# Edits to a nanobody against a response regulator

The target was a response regulator: MTGDDIFKGKKILVVDDERDVLETLEELLDEFDIETASTFESAIELMESKAYDAAILDIMGVKGFDLLEIAAEKKIPVLMLTAHGLNPDNLVGSIKLGAKSYIPKEKMSEIDIYLKEVLIAQEKGIEKPGNWFARLGSFFDNRFGEGWKNKDKRFWEEFDRTFEVSKDELEKIM

The starting nanobody, numbered sequentially along its chain, was: EVQLVESGGGLVQAGGSLRLSCVASGIDISYEPMAWYRQPPGNERDWVATIGRFKKLYADSVKGRFTVSRDNAKNTLYLQMNSLEPEDTATYYCWDYNLNIWGQGTLVTVSS

All structures and effects on binding described here came from computation, not experiment.

1. The variant with Y to I at position 97 and N to S at position 100 was predicted to bind far less strongly than the starting design. In the binder's CDR3, Y97 had rested against target F65, G93 and L97, while N100 had only grazed target N87, D89 and N90. The variant could not be placed reliably on the target. Removing an aromatic ring from a hydrophobic patch was a plausible cause, but the edits were not separated.

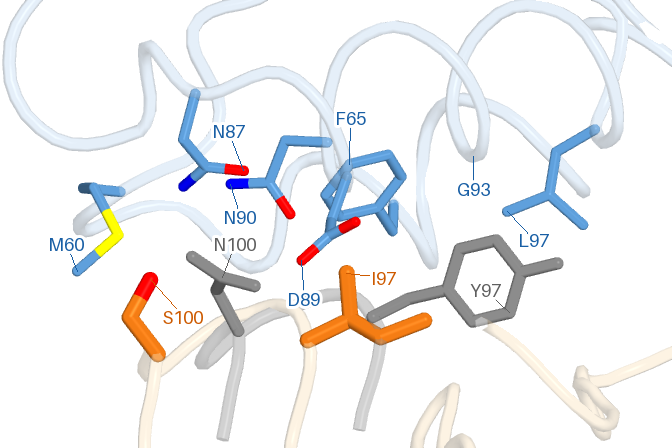
Y to I at position 97 and N to S at position 100, with old side chains gray, new ones orange and target residues, including F65, N87 and L97, blue. Here and below, any dashes link polar atoms that lie close in one sampled model; the text counts only contacts that most of the models share.

2. Changing G to H at position 52 and F to L at position 54 seemed to hurt predicted binding badly. In CDR2, G52 had lain at the edge of target E69, and F54 had covered E69, I70 and E73 on a target helix. No dependable bound arrangement emerged. Histidine may have lacked room, or leucine may have covered the helix less well.

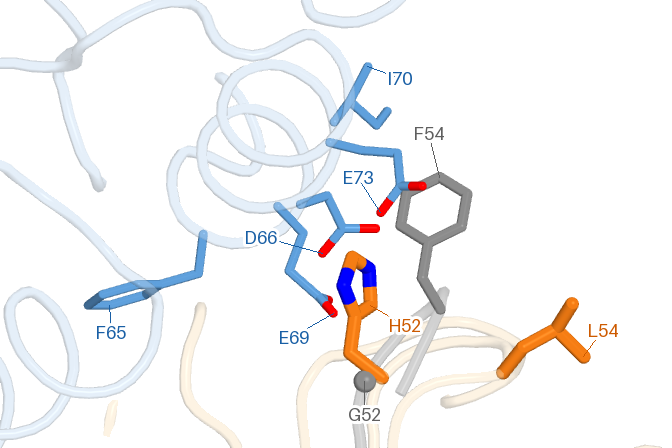
G to H at position 52 and F to L at position 54, overlaid on the earlier design's pose beside target E69, I70 and E73.

3. In predicted binding, E to S at position 32 with P to M at position 33 made the binder superior to the running best. In CDR1, serine removed a negative charge from beside target D66. Whereas P33 had contacted target F65, the longer M33 also reached target E69 and L97 and made a backbone hydrogen bond with D66. Binder F54 and K55 gained backbone hydrogen bonds with target E69, although binder R53 lost its salt bridge to target D66 and binder N98 its packing against target F65. Reduced repulsion and fuller packing may both have contributed. Both edits were carried forward.

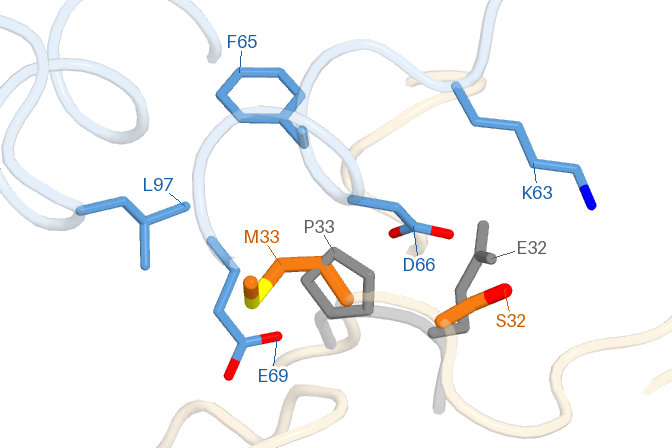
E to S at position 32 and P to M at position 33, near target F65, D66, E69 and L97.

4. The variant with Y to I at position 31 was expected to bind less strongly than the running best. Either side chain at this CDR1 position merely brushed target D66, so the contacts did not explain the decline.

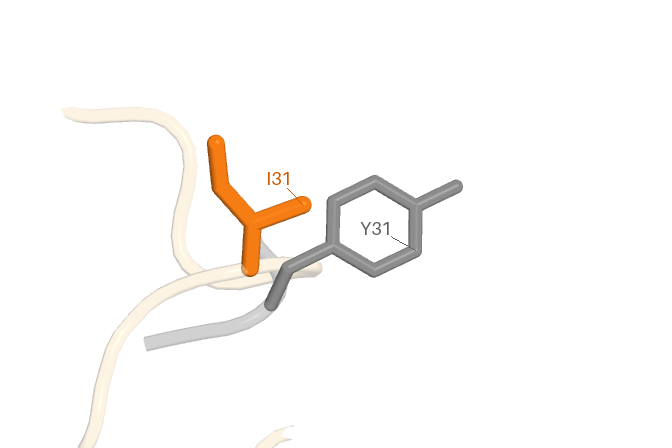
Y to I at position 31, with no target residue near enough to be drawn.

5. The change of S to K at position 32 appeared to weaken modelled binding greatly. Lysine might have been expected to pair with the acidic target D66, yet it formed no salt bridge and, like serine, made only marginal contact. A long, charged side chain may have been hard to accommodate here.

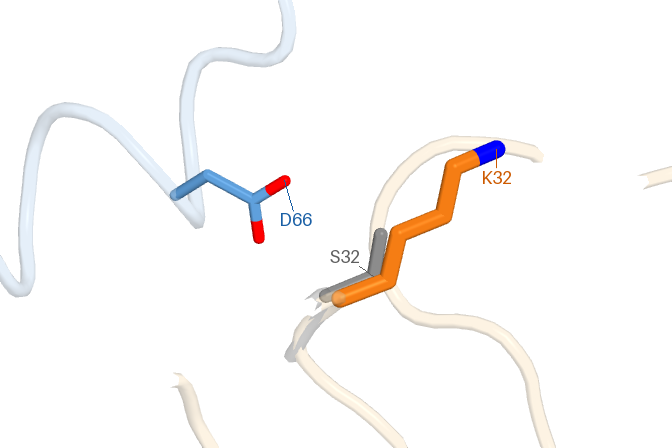
S to K at position 32, beside target D66.

6. In computed affinity for the target, G to D at position 52 left the binder far inferior to the running best. Glycine had just reached target E69, and the variant had no reliable placement. Aspartate may have been repelled by that glutamate, although a lack of space would also fit the histidine variant of trial 2.

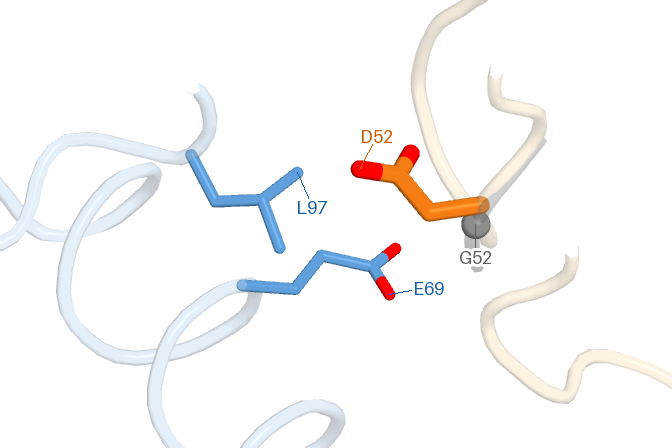
G to D at position 52, with target E69 and L97.

7. The variant with N to F at position 98 was predicted to bind much less strongly than the running best. In CDR3, N98 had lain against target K63 and hydrogen bonded to target D66 and the backbone of G64 and F65. No convincing complex was obtained with phenylalanine, probably because its bulky ring could not replace the bonds of a small amide.

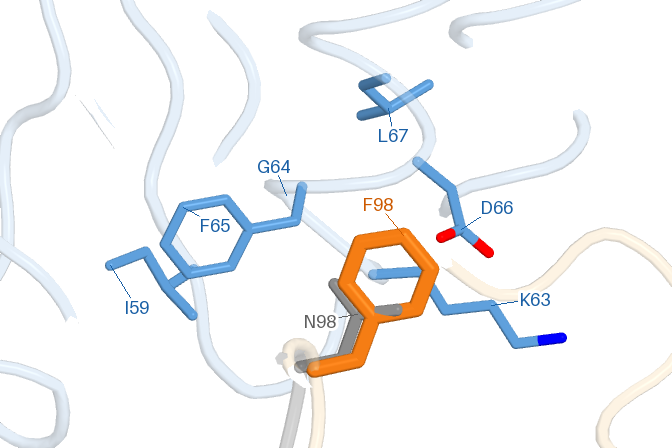
N to F at position 98, overlaid on the earlier design's pose among target K63, G64, F65 and D66.

8. Changing K to Y at position 55 and N to Y at position 100 seemed to do great harm to computed binding. K55 in CDR2 had shared a backbone hydrogen bond with target E69, and binder N100 had skimmed target N87. The variant's position on the target was uncertain, so the loss could not be traced to either tyrosine.

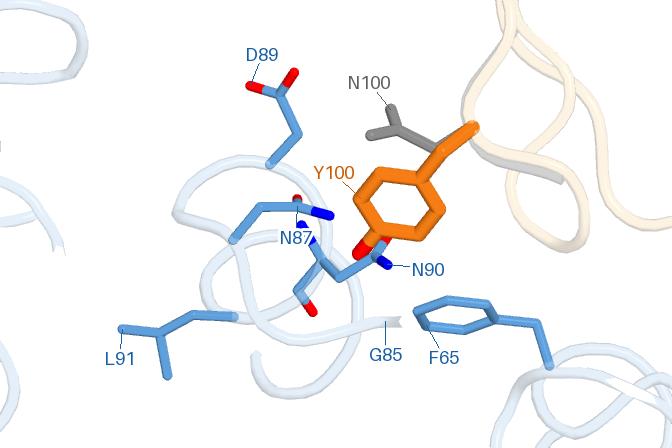
N to Y at position 100, overlaid on the earlier design's pose near target N87, D89 and N90.

9. In expected affinity, M to H at position 33 with F to K at position 54 put the binder far below the running best. M33 had packed against target F65, E69 and L97, and binder F54 against target E69, I70 and E73. No trustworthy binding mode remained. Both edits put polar groups in place of nonpolar packing surfaces, which may have outweighed any attraction between lysine and the target's glutamates.

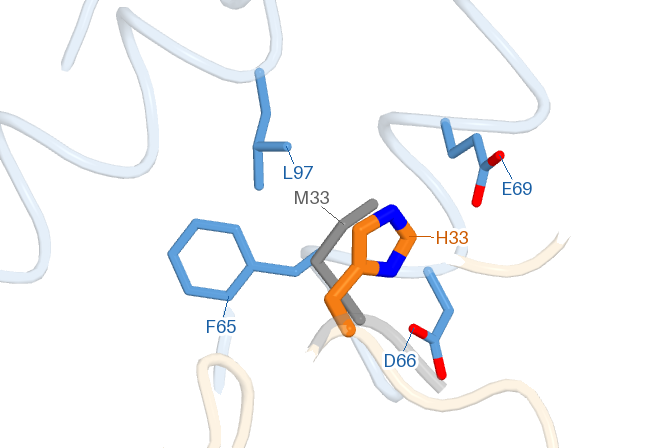
M to H at position 33, with target F65, D66, E69 and L97.

10. The variant with N to Q at position 100 was predicted to bind more strongly than the running best. Asparagine had scarcely reached target N87, whereas glutamine lay against target M60 and hydrogen bonded to N87 and N90. The extra methylene apparently brought the same amide group within range of these partners. The edit was carried forward.

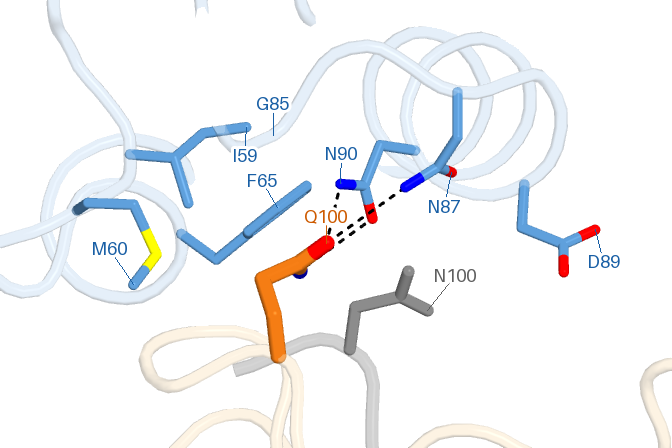
N to Q at position 100, near target M60, N87 and N90.

11. Changing Y to F at position 97 and Q to N at position 100 seemed to hurt predicted binding severely. F97 still met target F65, but binder N100 lacked the hydrogen bonds to target N87 and N90 and hardly reached M60. Binder N98 also lost its bond to the backbone of target D66. Undoing the gain of trial 10 probably accounted for part of the decline.

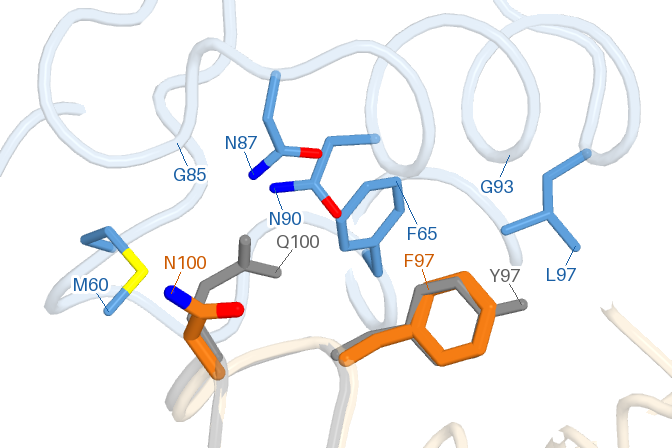
Y to F at position 97 and Q to N at position 100, with target M60, F65, N87 and N90.

12. In terms of modelled binding, Y to F at position 97 alone made the binder inferior to the running best. Both rings contacted target F65, and binder R53 gained packing against target I70, so the contacts did not show why the hydroxyl mattered. The decline was smaller than in trial 11, again suggesting a contribution from binder Q100.

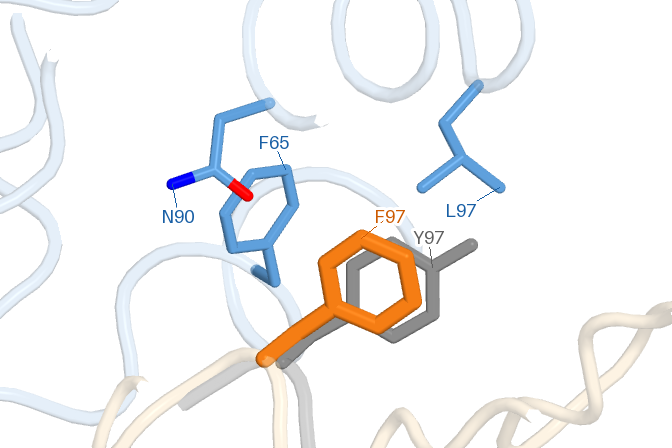
Y to F at position 97, beside target F65, N90 and L97.

13. The variant with D to S at position 28 and S to K at position 32 was expected to bind far less strongly than the running best. Position 28, in CDR1, had no persistent target contact before or after. Binder K32 again only grazed target D66, and binder N98 lost its bond to that residue's backbone. Given trial 5, the lysine could have been sufficient to cause the loss.

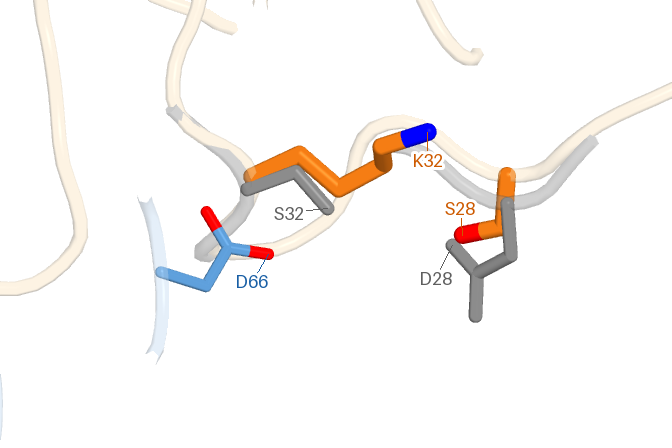
D to S at position 28 and S to K at position 32, with target D66.

14. Changing M to P at position 33 and Q to D at position 100 appeared to reduce modelled affinity. Proline contacted target F65, D66 and L97 but, lacking a backbone NH, gave up the hydrogen bond with D66. Aspartate kept a bond to target N87 but lost M60 and N90. Binder R53 regained its salt bridge to target D66 and packed against E69 and I70, while backbone bonds linking binder F54 and K55 to target E69, and binder N98 to target D66, disappeared. Either edit could have contributed.

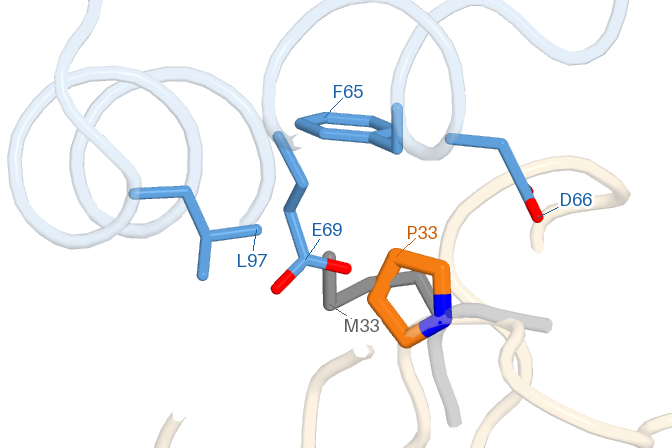
M to P at position 33, near target F65, D66, E69 and L97.

15. In predicted binding, S to E at position 32 made the binder far inferior to the running best. Glutamate formed a salt bridge with target K63 but returned a negative charge to the vicinity of target D66. Binder N98 lost its bond to that residue's backbone, and binder Y37 its packing against target D89. Since lysine had also fared poorly, position 32 seemed to suit a small, neutral side chain.

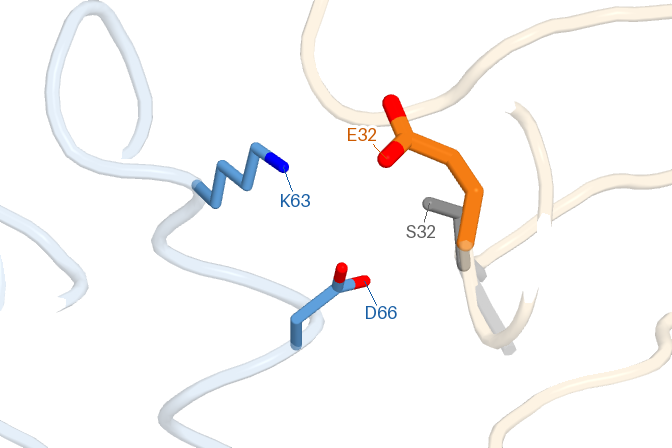
S to E at position 32, with target K63 and D66.

16. The variant with Q to Y at position 100 was predicted to bind less strongly than the running best. Tyrosine retained the contact with target M60 and the hydrogen bond to N90, but not the bond to N87. Binder N98 lost its bonds to the backbone of target F65 and D66, and binder Y37 its packing against target D89. The rigid ring may have displaced its neighbours.

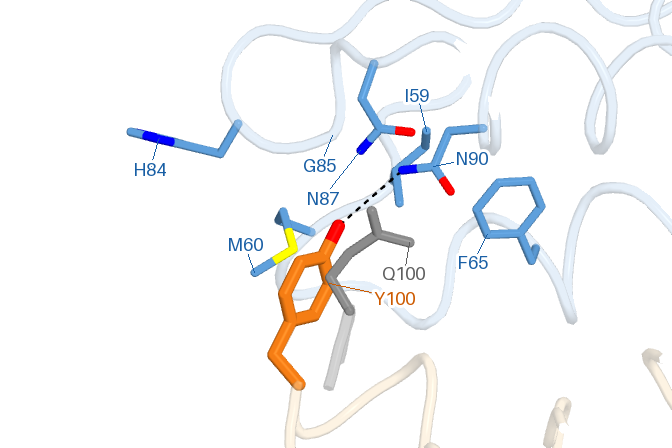
Q to Y at position 100, near target M60, N87 and N90.

17. The change of Y to W at position 97 seemed to help predicted binding. In the running best, Y97 had packed against target F65, and tryptophan extended this contact to target G93. Glycine leaves a shallow hollow on a helix, which the broad indole plausibly covered better than tyrosine or phenylalanine. The edit was kept.

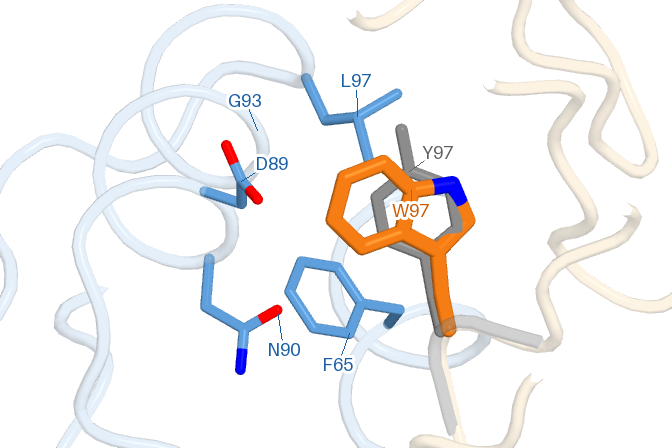
Y to W at position 97, beside target F65, G93 and L97.

The best design overall combined S32, M33, W97 and Q100 and was predicted to bind far better than the starting nanobody. Its sequence was: EVQLVESGGGLVQAGGSLRLSCVASGIDISYSMMAWYRQPPGNERDWVATIGRFKKLYADSVKGRFTVSRDNAKNTLYLQMNSLEPEDTATYYCWDWNLQIWGQGTLVTVSS

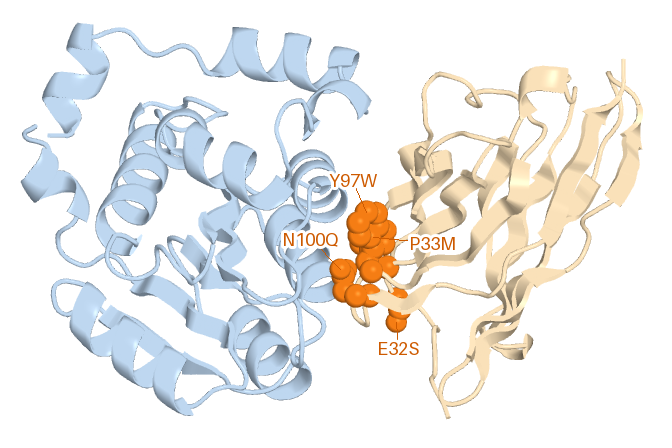
The final complex, with the target pale blue, the binder pale orange and side chains that differ from the start as orange spheres.

The predictions favored a binder that covered the target's hydrophobic patch at F65, G93 and L97, using a flexible nonpolar methionine at position 33 and a large aromatic side chain at 97. Beside that patch they favored amides of matching reach: asparagine at 98 for target D66 and the adjoining backbone, and glutamine at 100 for target M60, N87 and N90. In the final model, binder F54 lay along target E69, I70 and E73, with backbone hydrogen bonds joining binder positions 53 to 55 to target E69. The unedited framework residues Y37, R45, L57 and D60 met target D89, K151, K96 and R154, respectively.

The predictions also favored keeping a small, neutral residue at binder position 32, glycine at 52 and, for unclear reasons, tyrosine at 31. They disfavored either charge at 32, aspartate at 52, a smaller ring at 97, and aromatic replacements for the amides at 98 and 100.